The site on this ferredoxin subunit of a bifunctional 3-phenylpropionate/cinnamic acid dioxygenase, from Pseudonocardiaceae, poses a mixed chemical problem. Glutamates lie among aromatic rings, prolines and a leucine, so a binder has to cover nonpolar surface while compensating any carboxylate that it takes out of water.

The target sequence is: MIRLCSVDDIPAGEGLRVLAPTPLAVFQVEGEVFVIDDACSHQAASLSDGYLEGCWVECPLHEAFFSLRTGEPSGPPAKKPVRTYPAMVSDGAVYAEITVDAGVAAVDQVAVA

The starting antibody Fv is: VH: QVQLQESGPGLVKPSETLSLTCTVSGFSANSYGVHWVRQAPGKGLEWLGVIDRSLSTEYNTPFTSRLTISVDTSKNQFSLKLSSVTAADTAVYYCARSLQSLFDHWGQGTLVTVSS VL: EIVLTQSPDFQSVTPKEKVTITCRASQSVVRVLHWYQQKPDQSPKLLIKHASTLESGIPSRFSGSGSGTDFTLTINSLEAEDAATYYCQQGFSSPRTFGQGTKLEIK

Structure prediction before any mutation:
Amino acid sequence: MIRLCSVDDIPAGEGLRVLAPTPLAVFQVEGEVFVIDDACSHQAASLSDGYLEGCWVECPLHEAFFSLRTGEPSGPPAKKPVRTYPAMVSDGAVYAEITVDAGVAAVDQVAVA
Amino acid sequence: QVQLQESGPGLVKPSETLSLTCTVSGFSANSYGVHWVRQAPGKGLEWLGVIDRSLSTEYNTPFTSRLTISVDTSKNQFSLKLSSVTAADTAVYYCARSLQSLFDHWGQGTLVTVSS
Amino acid sequence: EIVLTQSPDFQSVTPKEKVTITCRASQSVVRVLHWYQQKPDQSPKLLIKHASTLESGIPSRFSGSGSGTDFTLTINSLEAEDAATYYCQQGFSSPRTFGQGTKLEIK
């Protein structure tokens, strides 16, 4: 578990961008915290800048939504999910499980074929 | 003042291509998506497609083979081309600006009649 | 594709009445549901965004509510100028879809 930020640093109604070491987006919705990759999987855009509606965030460039819980898109044009990270709050700070695959610069999954 | 204005021929022959231009002012074309919506006489609104501010396009399923939406940002102009038209394509055509998946400004609309 | 079904299709109404129009989505659109007013020979005009937020310049007699699949547009104390067709629109997924419309006429 890596400490990402204080809970109090998370803006209402949008995300907080945290480098750890790649850009992550941290959200808080109704007291629950969420951590996803900051890069929109459809095209490069920062999801921490996206419009937040419930447990969904809109990509600021494409009007496509992604689930904060699963990373799955709401539908076309986005077809690929964004990666989510297990997260928790401890002592007013957000922690996340950051898994780094050796030799992978982007999250191309180690396929479970 | 945000403005969108559709223009193009009001009459198109069957099997030809319907071509429309949406000229915009009061906003940067790279800050908003522009959608096309049509309304057949006496009918409801039908979404045709979008070009978003990343220049990606998405078309409604019935139109994917016939519809092209494009932009010339240097002229603040969006274009719609709908090929192989029939009388069923007779409608008022609107362009509309979007942010956050809603249409906050609409053009006046232009009627296109498909008739011999 | 998310189908939006409005009710009623048509209503003849008396001025100063409270009017309620419903929109039901075939699947959840969260709160990404917007309302438009279209008067005869005019383009649609945004009234309510994100289920319940009144657009700037829209009279406070208009309000919206709902989330998920069930949404309501309310006109509190109808005025003659409110005679129009009203549409809901979802922006949650592509294709964008509209309800079939609700036409309000003054008695």

Binder residues are marked HC or LC for heavy or light chain, and unmarked residues belong to the target. Numbering runs sequentially along each chain. All structures and outcomes here are computed, with each design judged at its predicted interface and nothing measured. Each trial edits the template, the best design so far.

## Trial 1: LC 94

With LC S94Y, in CDR-L3, the modelled interface improves. Serine rests on P76 and hydrogen-bonds to its backbone. Tyrosine keeps the packing and bonds to the backbone of H62 instead, so its combination of ring and reach probably suits this spot. Nearby, E63 trades a bond with HC H35 for one with the HC S101 backbone. The edit joins the template.

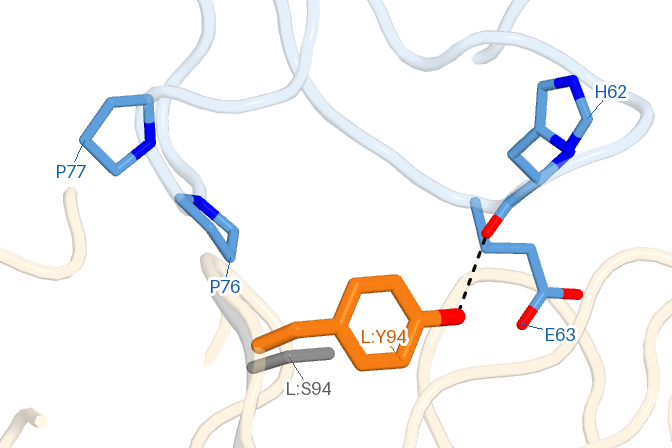
LC S94Y, with the old side chain gray, the new one orange, and target H62, E63, P76 and P77 blue. Here and below, any dashes link polar atoms that lie close in one sampled model; the text follows the consensus of the predictions, so the two can differ.

## Trial 2: HC 52, LC 31 and 50

The predicted effect of HC D52E + LC R31F + LC H50F is strongly negative. No reliable binding arrangement emerges, so there are no new contacts to read. In the template, HC D52 bonds to H62, LC H50 lies against Y51, and LC R31 forms a salt bridge with E53. Phenylalanine cannot make that bridge, but any of the edits could be responsible. The template stays.

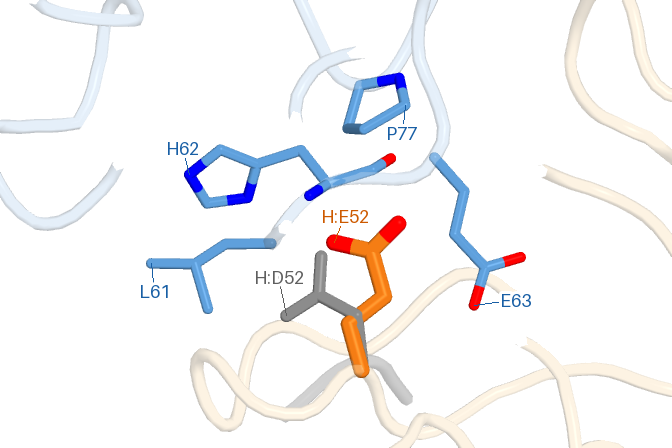
HC D52E with target L61, H62, E63 and P77.

## Trial 3: LC 94

LC Y94V is expected to reduce affinity. The short, branched valine loses the bond to the H62 backbone and only grazes P76. New polar contacts elsewhere, including a salt bridge from LC R96 to E63, apparently fail to make up for the lost reach. Tyrosine remains.

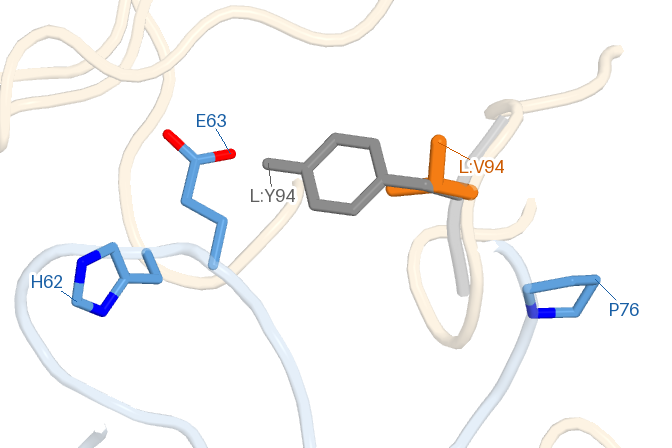
LC Y94V with target H62, E63 and P76.

## Trial 4: HC 33, 52 and 54

HC G33N + HC D52F + HC S54D is expected to enhance affinity. In CDR-H1, asparagine bonds to the L61 backbone, where glycine made no lasting contact. In CDR-H2, HC F52 gives up aspartate's bond to H62 and its contact with L61, laying a ring against H62 and P77. The histidine still has polar partners, since HC D54 preserves serine's bond and HC S56 adds another. Added nonpolar cover without stranding H62 is a plausible explanation, though the contributions cannot be separated. All three edits carry forward.

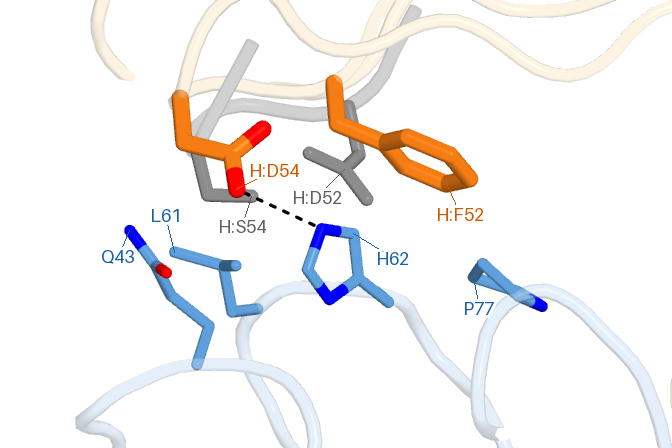
HC S54D and HC D52F with target Q43, L61, H62 and P77.

## Trial 5: HC 54, 56 and 99

HC D54I + HC S56H + HC L99N leaves the modelled interface about the same. Isoleucine still leans on L61, but HC 54 and HC 56 both stop bonding to H62, which suggests those bonds are dispensable here. HC 99 skims E63 before and after. The template is unchanged.

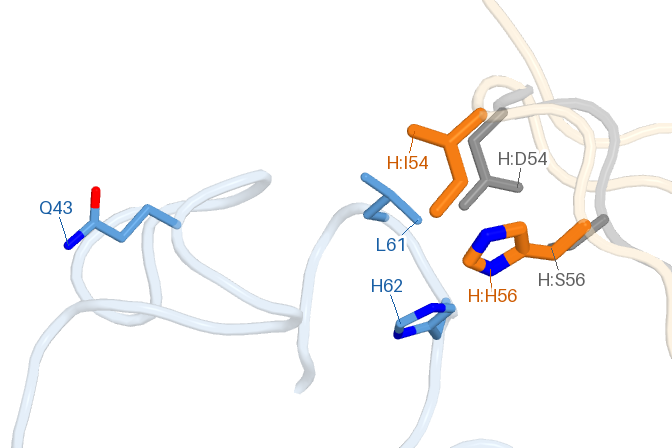
HC D54I and HC S56H with target Q43, L61 and H62.

## Trial 6: HC 54 and 98, LC 32

The design with HC D54Y + HC S98K + LC V32F is expected to be a weaker binder. Lysine replaces serine's hydrogen bond to E63 with salt bridges to target E58 and E63, and LC F32 extends beyond F65 to E53 and W56. However, HC 54 and HC S56 lose their bonds to H62, while HC N33 and HC R53 lose their hold on L61. The bulkier side chains may shift the fit away from that loop. None is kept.

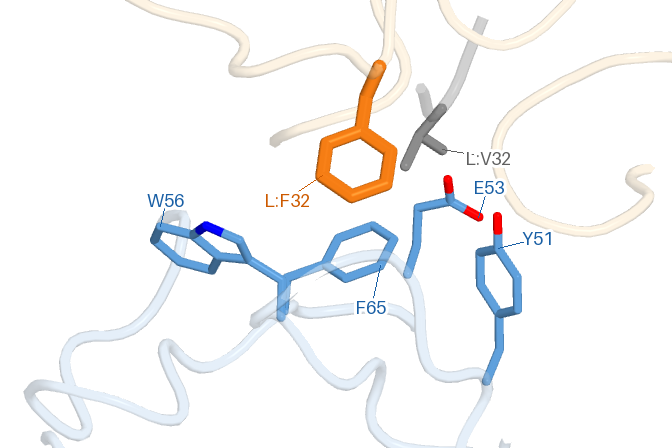
LC V32F with target Y51, E53, W56 and F65.

## Trial 7: LC 96

For LC R96W, the predicted effect is roughly neutral. Arginine's bond to the E63 backbone gives way to tryptophan packing against that residue, while HC N33 and the backbones of HC Q100 and HC S101 gain bonds to it. The glutamate seems able to exchange partners at little cost. The template keeps arginine.

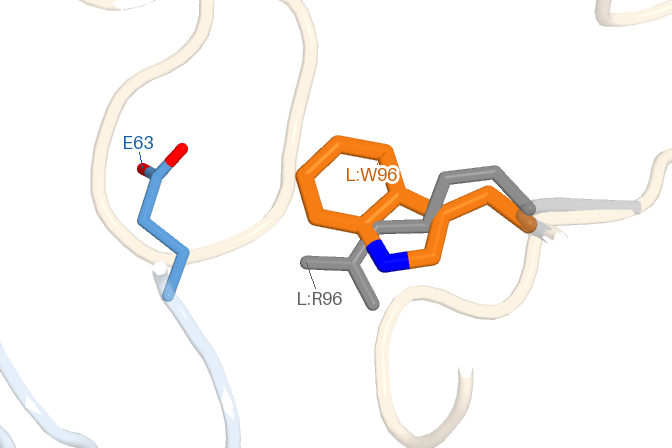
LC R96W with target E63.

## Trial 8: HC 35 and 100, LC 31

With HC H35R + HC Q100V + LC R31H, the modelled interface deteriorates sharply. HC R35 gains a salt bridge to E63, but LC H31 offers E53 a hydrogen bond in place of one. In CDR-H3, valine abandons glutamine's packing against Y51, and HC S101 loses its bond to target E58. Together these losses probably outweigh the new charge pair, and the edits are dropped.

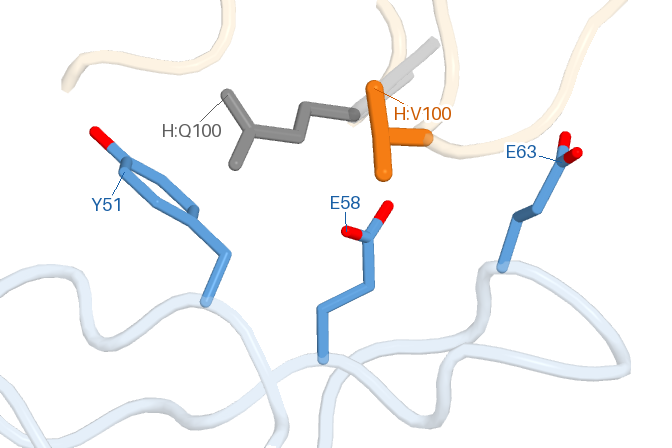
HC Q100V with target Y51, E58 and E63.

## Trial 9: HC 58 and 99, LC 30

HC E58L + HC L99F + LC V30I is expected to give a stronger binder. Leucine settles against P76, which glutamate hardly reached, and a hydrocarbon side chain is a natural match for a proline ring. LC I30 covers E53 and W56 as valine did, and HC F99 remains marginal at E63. The HC Q100 backbone gains a bond to E63, while HC S56 loses its bond to H62. Leucine makes the clearest local change, but its share is not isolated. All three enter the template.

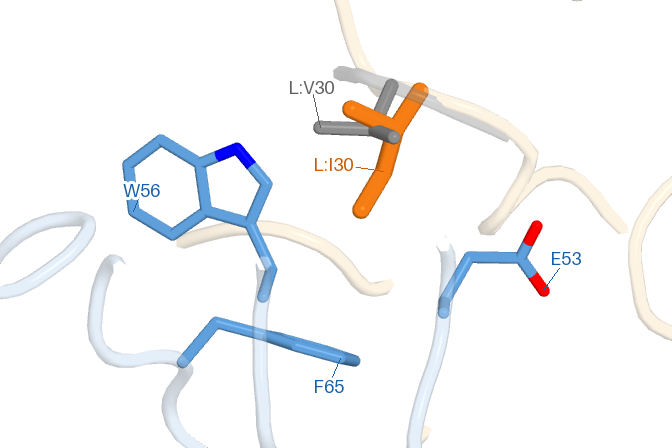
LC V30I with target E53, W56 and F65.

## Trial 10: HC 53 and 99, LC 96

The predicted effect of HC R53P + HC F99Y + LC R96G is negative. Proline retains the contact with L61, and HC 99 still only brushes E63. Glycine loses arginine's bond to the E63 backbone, yet tryptophan lost it without penalty. Emptying that space, or constraining CDR-H2 with proline, is therefore a likelier cause. The template stands.

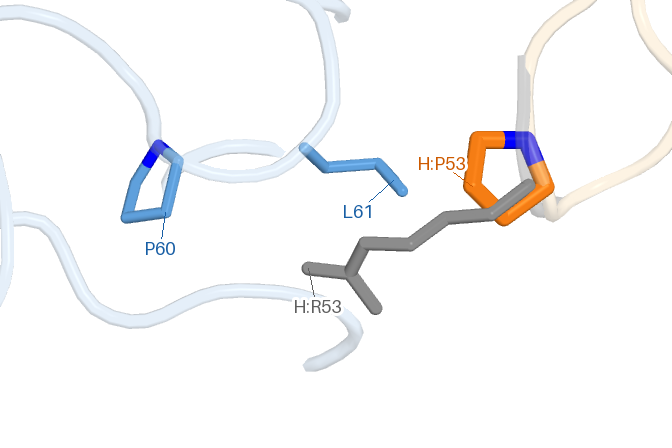
HC R53P with target P60 and L61.

## Trial 11: HC 100

HC Q100Y is expected to leave affinity essentially unchanged. Both residues lie against Y51 and bond to E63 through their backbone, so the ring appears to add little to what glutamine already supplies. Glutamine stays.

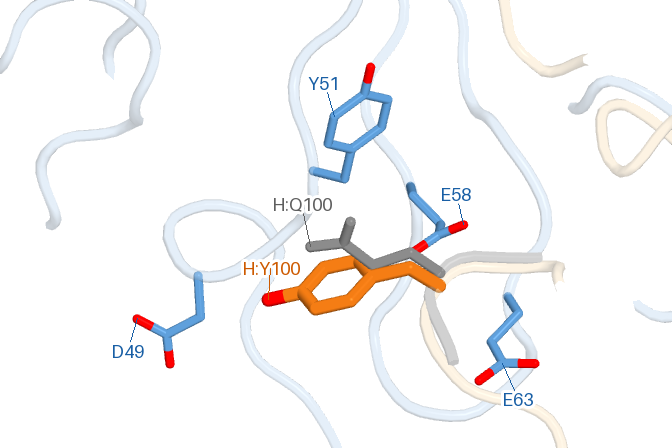
HC Q100Y with target D49, Y51, E58 and E63.

## Trial 12: HC 58 and 99, LC 94

HC L58F + HC F99Y + LC Y94W is expected to reduce affinity. HC F58 touches P77 as well as P76, and tryptophan keeps the H62 backbone bond while adding contacts with E63 and P76. Meanwhile, HC Q100 and HC S101 lose bonds to E63, and LC S93 comes off S74. Larger rings on the same prolines may crowd their neighbours, though the contacts do not settle the cause. The edits are set aside.

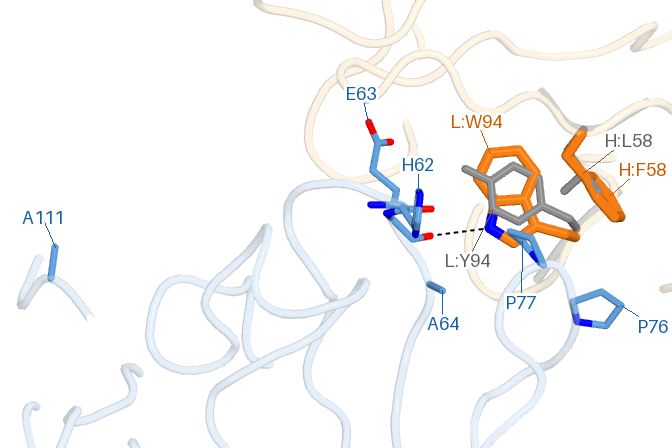
LC Y94W and HC L58F with target H62, E63, P76 and P77.

## Trial 13: HC 58 and 99, LC 92

The design with HC L58D + HC F99H + LC F92S is expected to be a much weaker binder. Serine preserves the backbone bond to S74 but loses phenylalanine's packing across W56, F65 and S74. Aspartate lets go of P76, HC F52 leaves P77, and HC 99 stays peripheral. Uncovering both the aromatic patch and the prolines is the likely cost, and the template is retained.

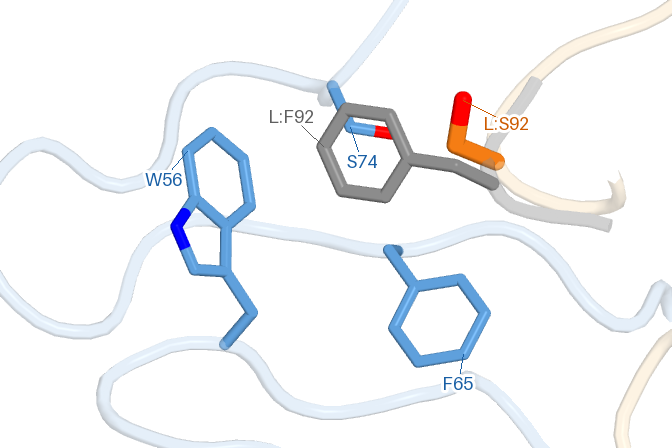
LC F92S with target W56, F65 and S74.

## Trial 14: HC 98 and 99, LC 30

With HC S98T + HC F99Y + LC I30D, the modelled interface deteriorates. Threonine maintains serine's bond to E63, and little changes at HC 99. Aspartate loses isoleucine's contact with W56 and brings a negative charge close to E53, making it the main suspect. Nothing carries forward.

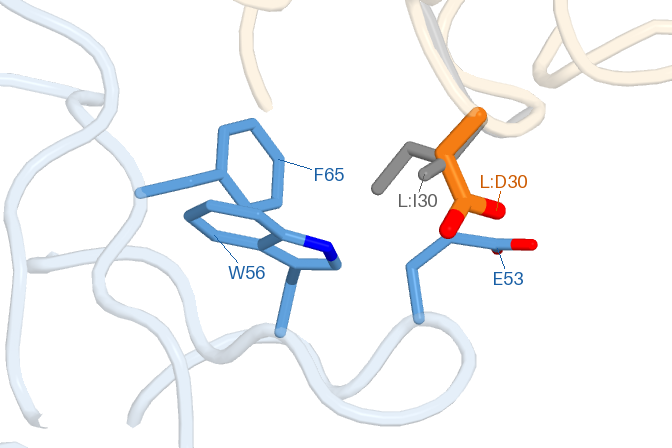
LC I30D with target E53, W56 and F65.

## Trial 15: LC 94

LC Y94Q has a negative predicted effect. Glutamine still touches P77 but misses the H62 backbone, and E63 swaps bonds with HC Q100 and HC S101 for bonds with HC N33 and HC H35. A flexible polar chain seems a poor substitute for a rigid ring that holds its hydroxyl in place. Tyrosine is kept.

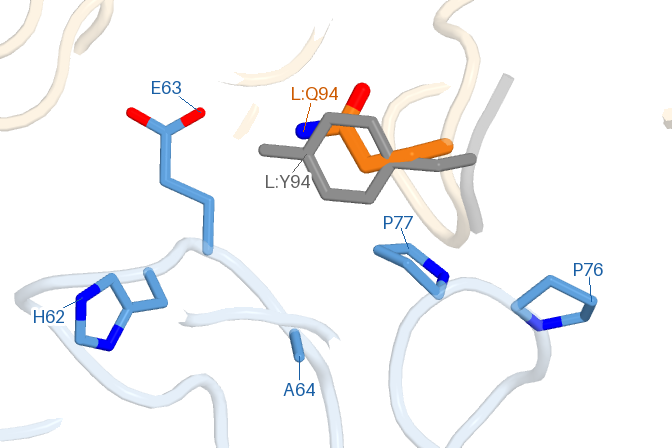
LC Y94Q with target H62, E63, P76 and P77.

## What the target wants

The best design comes from trial 9 and is expected to be a much stronger binder than the start. It carries HC G33N + HC D52F + HC S54D + HC E58L + HC L99F + LC V30I + LC S94Y.

Its sequence is: VH: QVQLQESGPGLVKPSETLSLTCTVSGFSANSYNVHWVRQAPGKGLEWLGVIFRDLSTLYNTPFTSRLTISVDTSKNQFSLKLSSVTAADTAVYYCARSFQSLFDHWGQGTLVTVSS VL: EIVLTQSPDFQSVTPKEKVTITCRASQSVIRVLHWYQQKPDQSPKLLIKHASTLESGIPSRFSGSGSGTDFTLTINSLEAEDAATYYCQQGFSYPRTFGQGTKLEIK

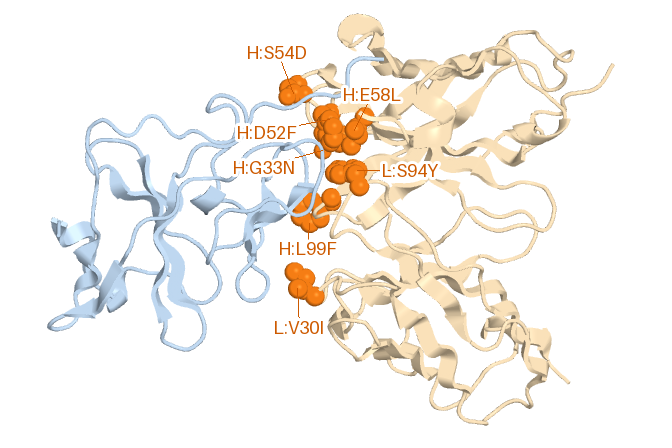
The final complex, with the target pale blue, the binder pale orange and side chains that differ from the start as orange spheres.

The predictions favor nonpolar cover for the target's rings, supported by hydrogen bonds to its backbone. The firmest case is tyrosine at LC 94, which spans H62 and the prolines and outperforms serine, valine and glutamine in single edits. Grouped edits point, less certainly, to phenylalanine at HC 52 and leucine at HC 58 over the prolines, asparagine at HC 33 for the L61 backbone, an aromatic at LC 92 against W56 and F65, and an aliphatic residue at LC 30.

Around the glutamates, the favored designs keep LC R31 paired with E53, small hydroxyl side chains at HC 98 and HC 101 for target E63 and E58, and enough length at HC 100 to reach Y51. HC 54 and HC 56 appear to tolerate some change, HC 99 is peripheral, and LC 96 accepts tryptophan as well as arginine. The predictions argue against placing an acid beside E53, shrinking the side chains that cover the rings, or adding bulk and salt bridges at the expense of the surrounding fit.